Designing a minibinder against a Rieske domain protein

A histidine beside a cysteine and a proline, on a loop of the target, is the most distinctive residue of this site. Its ring offers both a flat face for packing and nitrogens for hydrogen bonding. The target is a Rieske domain-containing protein from Geodermatophilaceae, and the binder is a 63-residue miniprotein.

Target sequence: MHPPCLSRRALLGAGGLTLTLTACGGVPSVEGAGPGDPITALADVPEEGALDIEVDGRRVLVVRTGEDAVVAWDAECPHQGCRVRALVGGGLGCPCHGSEFAPDTGDVLAGPATTGLTPLAVSVRGADVVLG

Starting binder: PKIDEEYFEQDDNYYYLLVFMYEEGLGYSYRFDKKTGELRVLKFDAEPGDEDEVKPHFQKIQQ

This is the structural model for those sequences.
């Protein structure tokens, strides 16, 4: 019935305003993205860790590799298909069985996965990360 | 801290425990090596609904 993420505005004077932000479940998503289309703003990609987004139904991790450089990975773990996440403290890991992957190359750092993550071709174009 | 969802699984080599703490916005994945006693812990950001992705592989712990 109601989105659980909406917060009521406080009607308070100066100094009484409370910053109460509640993030909705799920991740940012983009639909209908073709080559050259933006999938996220470059500023949204953290310098550490990864940005977790959805592109046309696929879960994607976007990793910053330089000031104007990123890579992107399909988040599907090659072991058994659980979703790979950015780990607190750095790295990419699959919570189901503990596989870990290098953020910049997608290479397996720890099994049981035996192959690396599948890349999604992306590049930086101005203030945007675009497909291709 | 409040545990919202907790899941268990095992294979011949490991015990696995997955813990979701949504008030904290965190999840923890524990893997215990039955032979060596090594415990590995992955810590990740988590939100309500994330547990749906692990259900095909794990059994929920009631409580």
């Amino acid at each position: 019935m109601h989105p659980p993420c909406l917060s009521r505005r406080a009607l308070l004077g100066a100094g009484g305003l409370t910053l109460t932000l509640t993030a909705c479940g799920g991740v940012p998503s983009v639909e209908g993205a073709g080559p050259g289309d933006p999938i996220t703003a470059l500023a949204d990609v953290p310098e550490e860790g990864a940005l977790d987004i959805e592109v046309d139904g696929r879960r994607v991790l976007v990793v910053r590799t330089g000031e104007d450089a990123v890579v992107a990975w399909d988040a599907e773990c090659p072991h058994q298909g659980c979703r790979v996440r950015a780990l607190v403290g750095g790295g990419l890991g699959c919570p189901c069985h503990g596989s870990e992957f290098a953020p910049d190359t997608g290479d397996v750092l720890a099994g049981p996965a035996t192959t690396g993550l599948t890349p999604l071709a992306v590049s930086v174009r101005g203030a945007d990360v675009v497909l291709g | 801290p409040k545990i919202d969802e907790e899941y268990f699984e095992q294979d011949d080599n490991y015990y696995y425990l997955l813990v979701f703490m949504y008030e904290e916005g965190l999840g923890y994945s524990y893997r215990f090596d039955k032979k060596t006693g090594e415990l590995r812990v992955l810590k990740f950001d988590a939100e309500p609904g994330d547990e749906d992705e692990v259900k095909p592989h794990f059994q929920k712990i009631q409580q």

All structures and outcomes here are computed predictions of how good the interface is, and no experiment supports them.

At the start, binder Y16 rests against that histidine, target H97, while binder L18, S29 and F44 surround target P95. The binder's fourth strand pairs with the backbone of target V88, and its helix faces target R59, R83 and R85. Each candidate makes its substitutions in the running best, which is initially the starting binder.

1. What happens with Y16F in the second strand and E53L in the helix? The candidate underperforms the starting design in silico and is set aside. Binder E53 forms salt bridges with target R59, R83 and R85, whereas leucine only packs against R83. Binder F16 lies against target H97 as the tyrosine does. The lost charge pairing is the likelier cause, although binder L18 also slips off target P95 and neither substitution is tested alone.

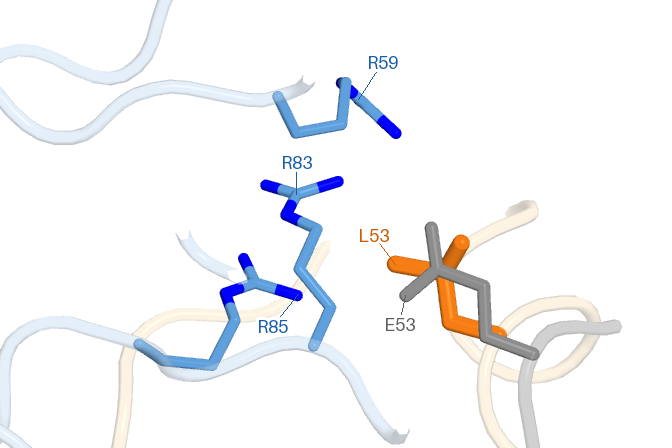
E53L is shown with the old side chain in gray, the new one in orange, and target R59, R83 and R85 in blue. Here and below, any dashes link polar atoms that lie close in one sampled model; some don't hold up in repeat predictions, and the text doesn't count them.

2. How does the binder fare with R40F in the fourth strand and E53Q in the helix? It underperforms by a wide margin in silico, so the starting design stays. No reliable placement on the target emerges, which leaves the new contacts unknown. Binder R40 ordinarily pairs with target E100, and binder E53 with the target arginines, so neutralizing both plausibly removes anchors from separate parts of the site.

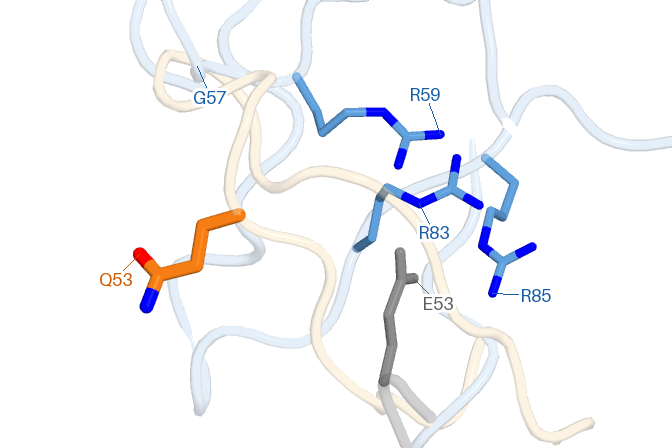
E53Q is shown near target R59, R83 and R85, with the variant laid onto the earlier design's pose.

3. What about E53D, together with F58M in the loop after the helix? This pair outperforms the starting design in silico and becomes the running best. The shorter aspartate keeps the negative charge, bridging to target R59 and R85 while lying against R83. Flexible methionine takes over the ring's contact with target C96. Elsewhere, binder E9 gains a hydrogen bond and packing with target H97. Either substitution could be responsible for the improvement.

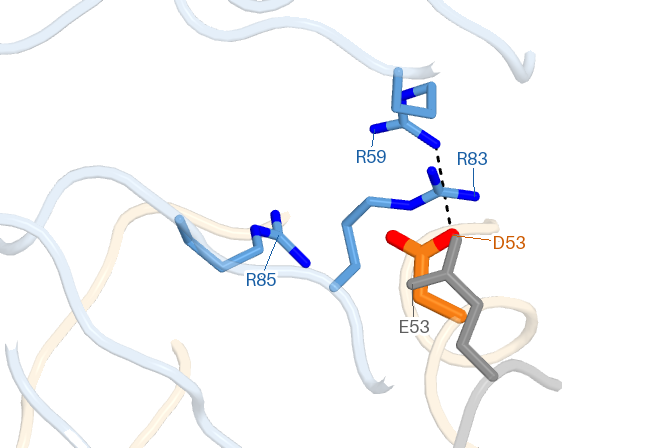
E53D is shown with target R59, R83 and R85.

4. Where do E9K in the first strand and D50E in the helix lead? The result underperforms in silico, and neither is kept. Lysine preserves the contacts with target H97. Binder D50, however, packs against target R85 and forms a salt bridge with it, while E50 manages only a backbone hydrogen bond. Binder D53 also loses its bridge to target R59. This suggests that an acid's reach matters here as well as its charge.

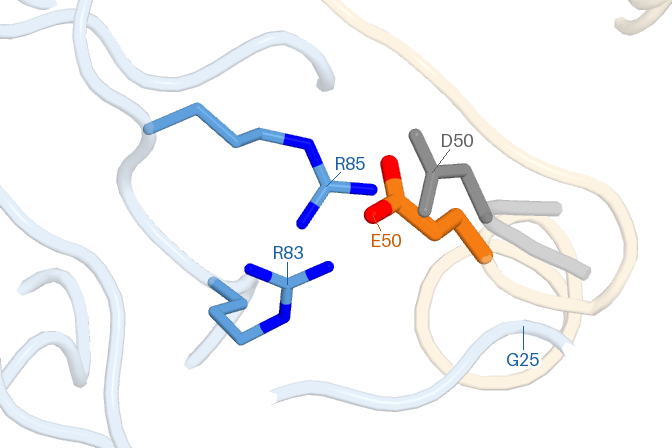
D50E is shown with target G25, R83 and R85.

5. What follows from L18Y in the second strand and D50S in the helix? In silico, the candidate heavily underperforms the running best and is dropped. Tyrosine still meets target P95, but the small, neutral serine hardly reaches target R85, and the salt bridge is gone. Added packing by binder R40 and F44 does not make up the difference. Losing the acid is a reasonable explanation, though the bulkier tyrosine may contribute.

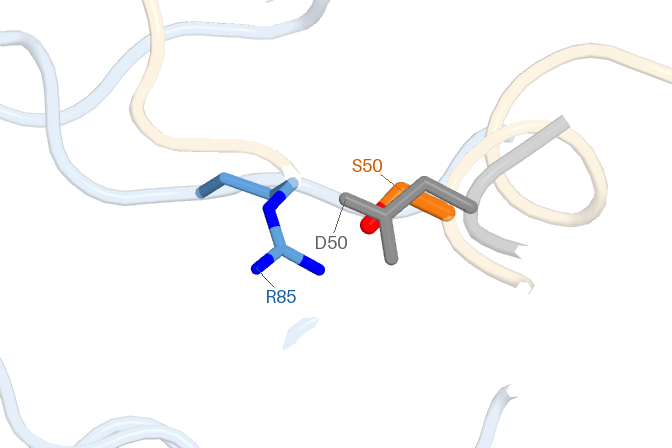
D50S is shown with target R85.

6. How do E9Q and the fourth-strand substitution F44Y compare with the running best? They perform about equally in silico, and the running best stays. Tyrosine retains the ring's packing against target R85 and P95 and adds L87. Meanwhile, glutamine all but lets go of target H97, and binder D53 loses its bridge to target R85. The gains and losses may cancel.

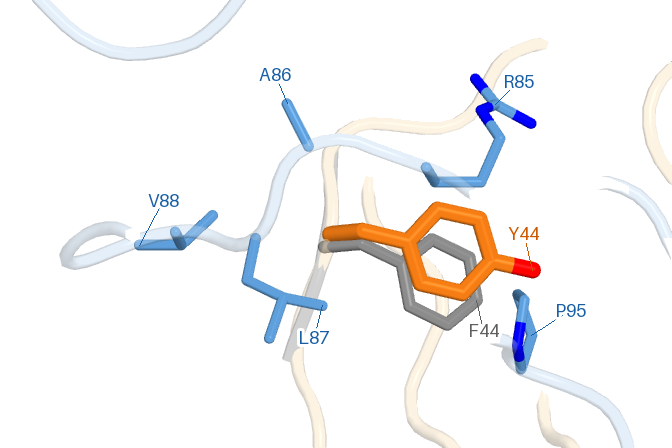
F44Y is shown with target R85, L87 and P95.

7. What if the fourth strand takes R40Q and F44R? The design greatly underperforms in silico and is discarded. Its position on the target is uncertain, so only the old contacts offer clues. Binder R40 pairs with target E100 and hydrogen-bonds to the backbone of target G98, while binder F44 covers target R85 and P95. Glutamine cannot form that salt bridge, and an arginine beside target R85 could be repelled.

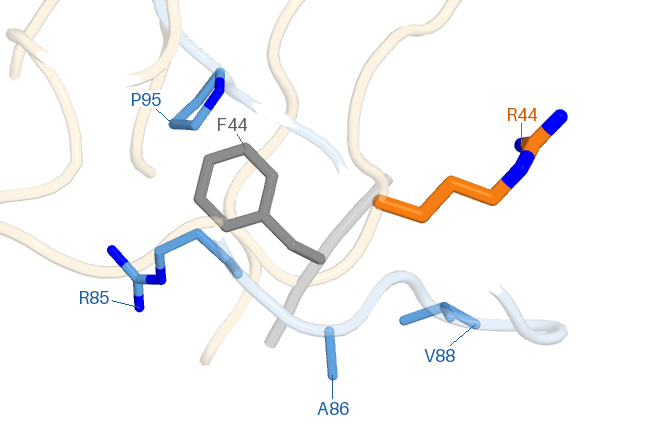
F44R is shown near target R85, V88 and P95, with the variant laid onto the earlier design's pose.

8. What comes of L18F with A46W, in the loop before the helix? This candidate underperforms in silico, leaving the running best unchanged. Alanine only grazes target R85, whereas tryptophan packs against both R85 and P95, and binder F18 keeps the contact with target P95. Yet binder E9 and R31 lose their hydrogen bonds to target H97. Extra bulk around the proline may disturb the fit at the nearby histidine.

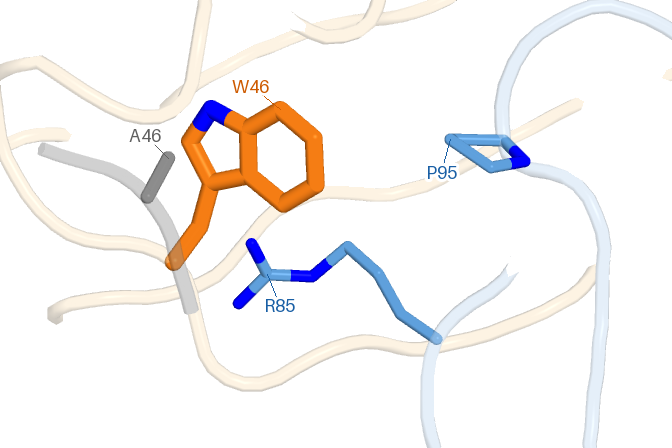
A46W is shown with target R85 and P95.

9. How does the design respond to E9D and, in the loop after the helix, H57Y? It outperforms the running best in silico, and both substitutions carry forward. Aspartate keeps the hydrogen bond and packing with target H97. Tyrosine retains the histidine's contacts with target G81, C82 and C96, extends to Q80, and hydrogen-bonds to the backbone of G81. That fuller coverage may explain the gain, despite binder R31 losing its bond to target H97, but the aspartate's share cannot be separated.

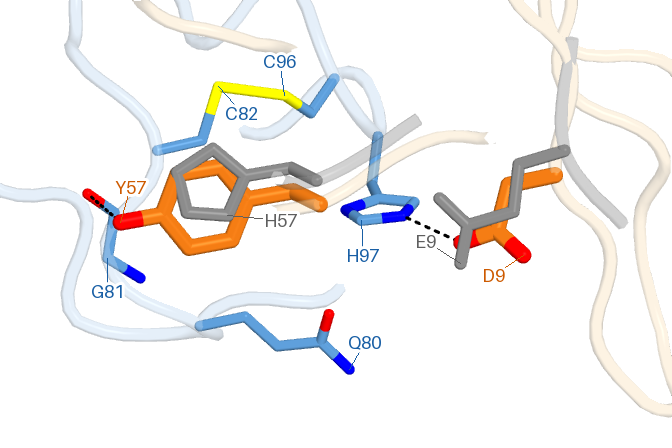
H57Y and E9D are shown with target Q80, G81, C82, C96 and H97.

10. What is the effect of D9N with the loop substitution E23D? Together they underperform in silico and are not retained. Binder D9 packs against and hydrogen-bonds to target H97, while the similarly sized but neutral asparagine scarcely contacts it. Binder position 23 has no lasting target contact in either form. The weakened histidine contact is the visible suspect, although a similar loss in candidate 6 accompanies no overall change.

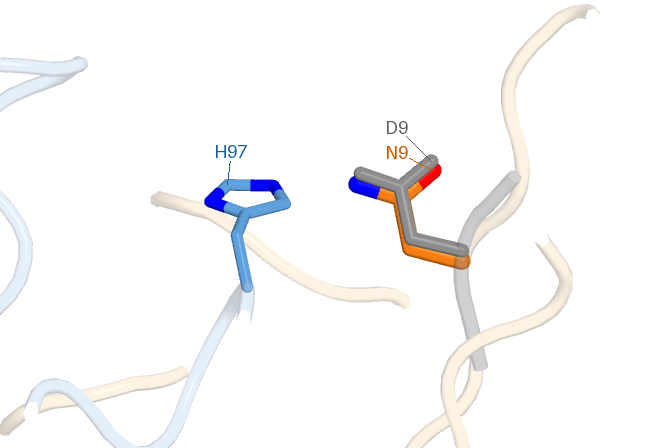
D9N is shown with target H97.

11. What do D45P in the fourth strand and M58F produce? Their design underperforms severely in silico, so the running best holds. Binder D45 makes a backbone hydrogen bond to target R85. Proline, which lacks an amide hydrogen and constrains the strand, loses it and rests against target V88 instead. Phenylalanine still touches target C96, but neighboring binder Y57 loses its packing with target G81 and C96. Both substitutions may carry a cost.

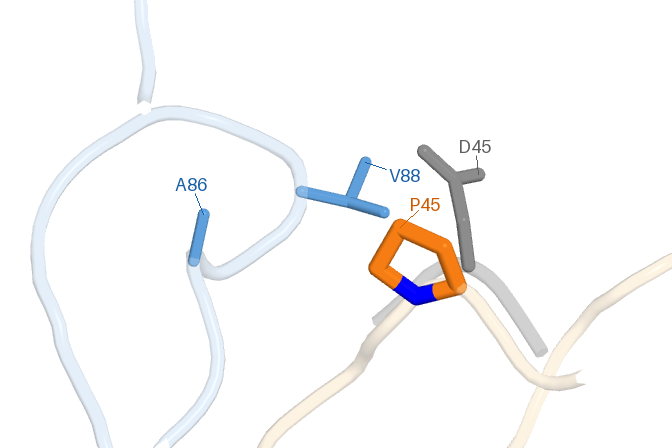
D45P is shown with target A86 and V88.

12. How does D45M fare alongside the loop substitution Y22R? The pair underperforms in silico and is left behind. Methionine preserves the backbone hydrogen bond to target R85 and adds packing with target V88, and neither residue at binder position 22 makes a persistent target contact. The contacts do not explain this result.

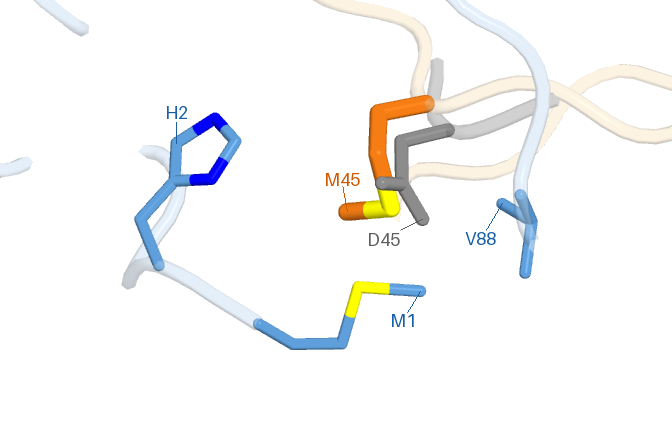
D45M is shown with target M1, H2 and V88.

13. What happens with E6I in the first strand and G27A in the third? In silico, this candidate outperforms the running best and replaces it. Neither position touches the target consistently, before or after, but binder F44 gains packing with target L87 and G93. Isoleucine suits strands, and alanine restricts the backbone more than glycine does, so a steadier sheet is one possible, indirect explanation.

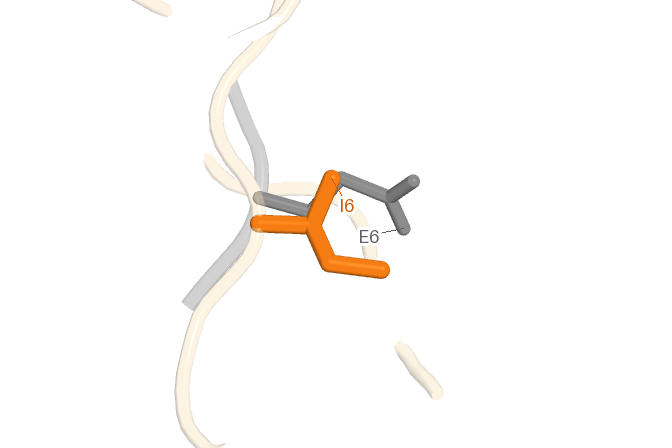
E6I is shown with no target residue close enough to be drawn.

14. Where do L42Q in the fourth strand and E47K in the following loop leave the design? It comes out roughly level in silico, and neither is adopted. Glutamine keeps leucine's packing with target L87 and G98, trading the contact with E100 for a hydrogen bond to the G98 backbone. Lysine gives up glutamate's salt bridge and packing with target R8 and merely brushes target G26. That bridge may be dispensable, or the new hydrogen bond may offset it.

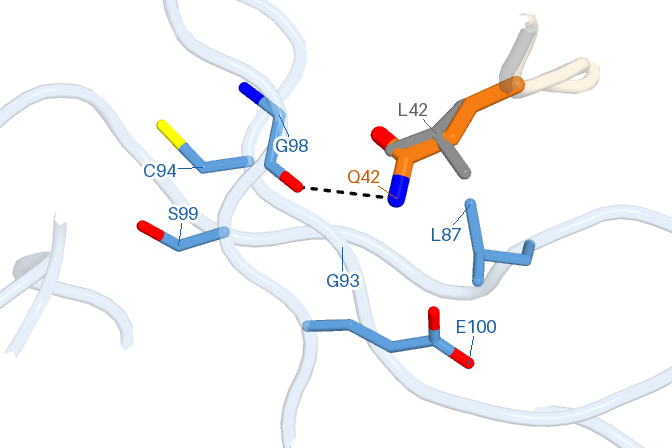
L42Q is shown with target L87, G98 and E100.

15. What if D53E and M58F restore the starting residues at those positions? The candidate underperforms by a large margin in silico and is rejected. In the running best, binder D53 now bridges to target R59 and R83. Glutamate adds a bridge to R85 but stops packing against R83. Phenylalanine keeps contact with target C96, while binder Y57 loses packing with target Q80, and binder D9 with target H97. Candidate 11 also includes M58F and disturbs the same binder residues, hinting that the rigid ring fits less well than methionine.

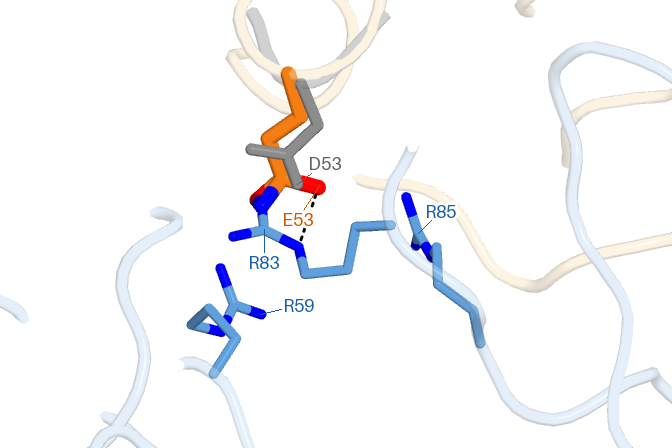
D53E is shown with target R59, R83 and R85.

16. How do the fourth-strand substitutions L42R and K43V turn out? They approximately match the running best in silico, so it remains in place. Arginine keeps leucine's contact with target L87 and forms a salt bridge with target E100, though it no longer packs against target G98. Valine preserves both the packing and the backbone pairing with target V88, as fits an interaction that relies largely on the main chain.

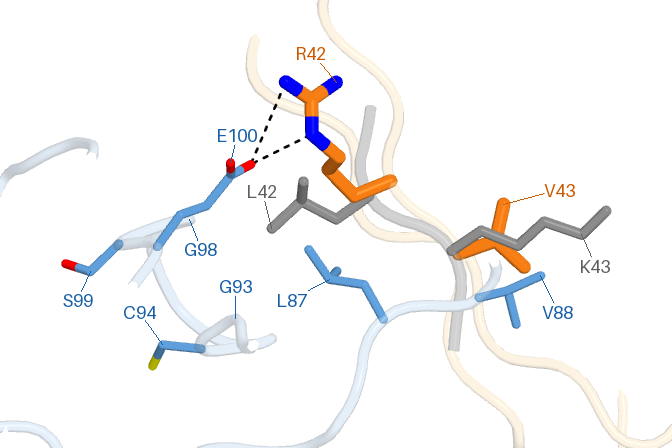
L42R and K43V are shown with target L87, V88, G98 and E100.

The overall best is candidate 13, which carries E6I, E9D, G27A, E53D, H57Y and F58M. It far outperforms the starting design in silico, and its interface is predicted with confidence.

Final binder: PKIDEIYFDQDDNYYYLLVFMYEEGLAYSYRFDKKTGELRVLKFDAEPGDEDDVKPYMQKIQQ

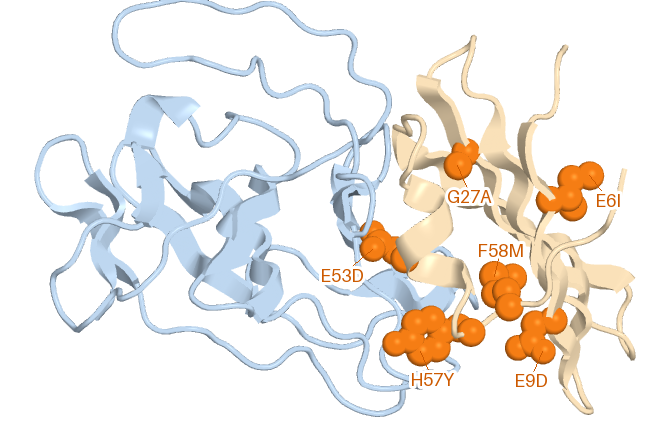
The whole final complex is shown with the target in pale blue, the binder in pale orange, and the side chains that differ from the start as orange spheres.

What does this target want from a binder? Because the substitutions come in pairs, the lessons for single positions are inferences. The predictions favor short acids at binder positions 50 and 53, facing target R59, R83 and R85, and an arginine at binder position 40, facing target E100. Around target H97 and P95, they favor aspartate at binder position 9, aromatic rings at 16 and 44, and leucine at 18. Against target Q80 to C82 and C96, they favor tyrosine at binder position 57 beside a flexible methionine at 58.

The favored designs also keep the fourth strand's backbone bonds to target V88 and R85, with isoleucine at binder position 6 and alanine at 27 away from direct contact. Binder positions 42, 43 and 47 appear more tolerant. The predictions argue against neutralizing binder positions 40, 50 or 53, lengthening the helix acids, crowding target P95 with larger rings, or placing arginine at binder position 44 or proline at 45.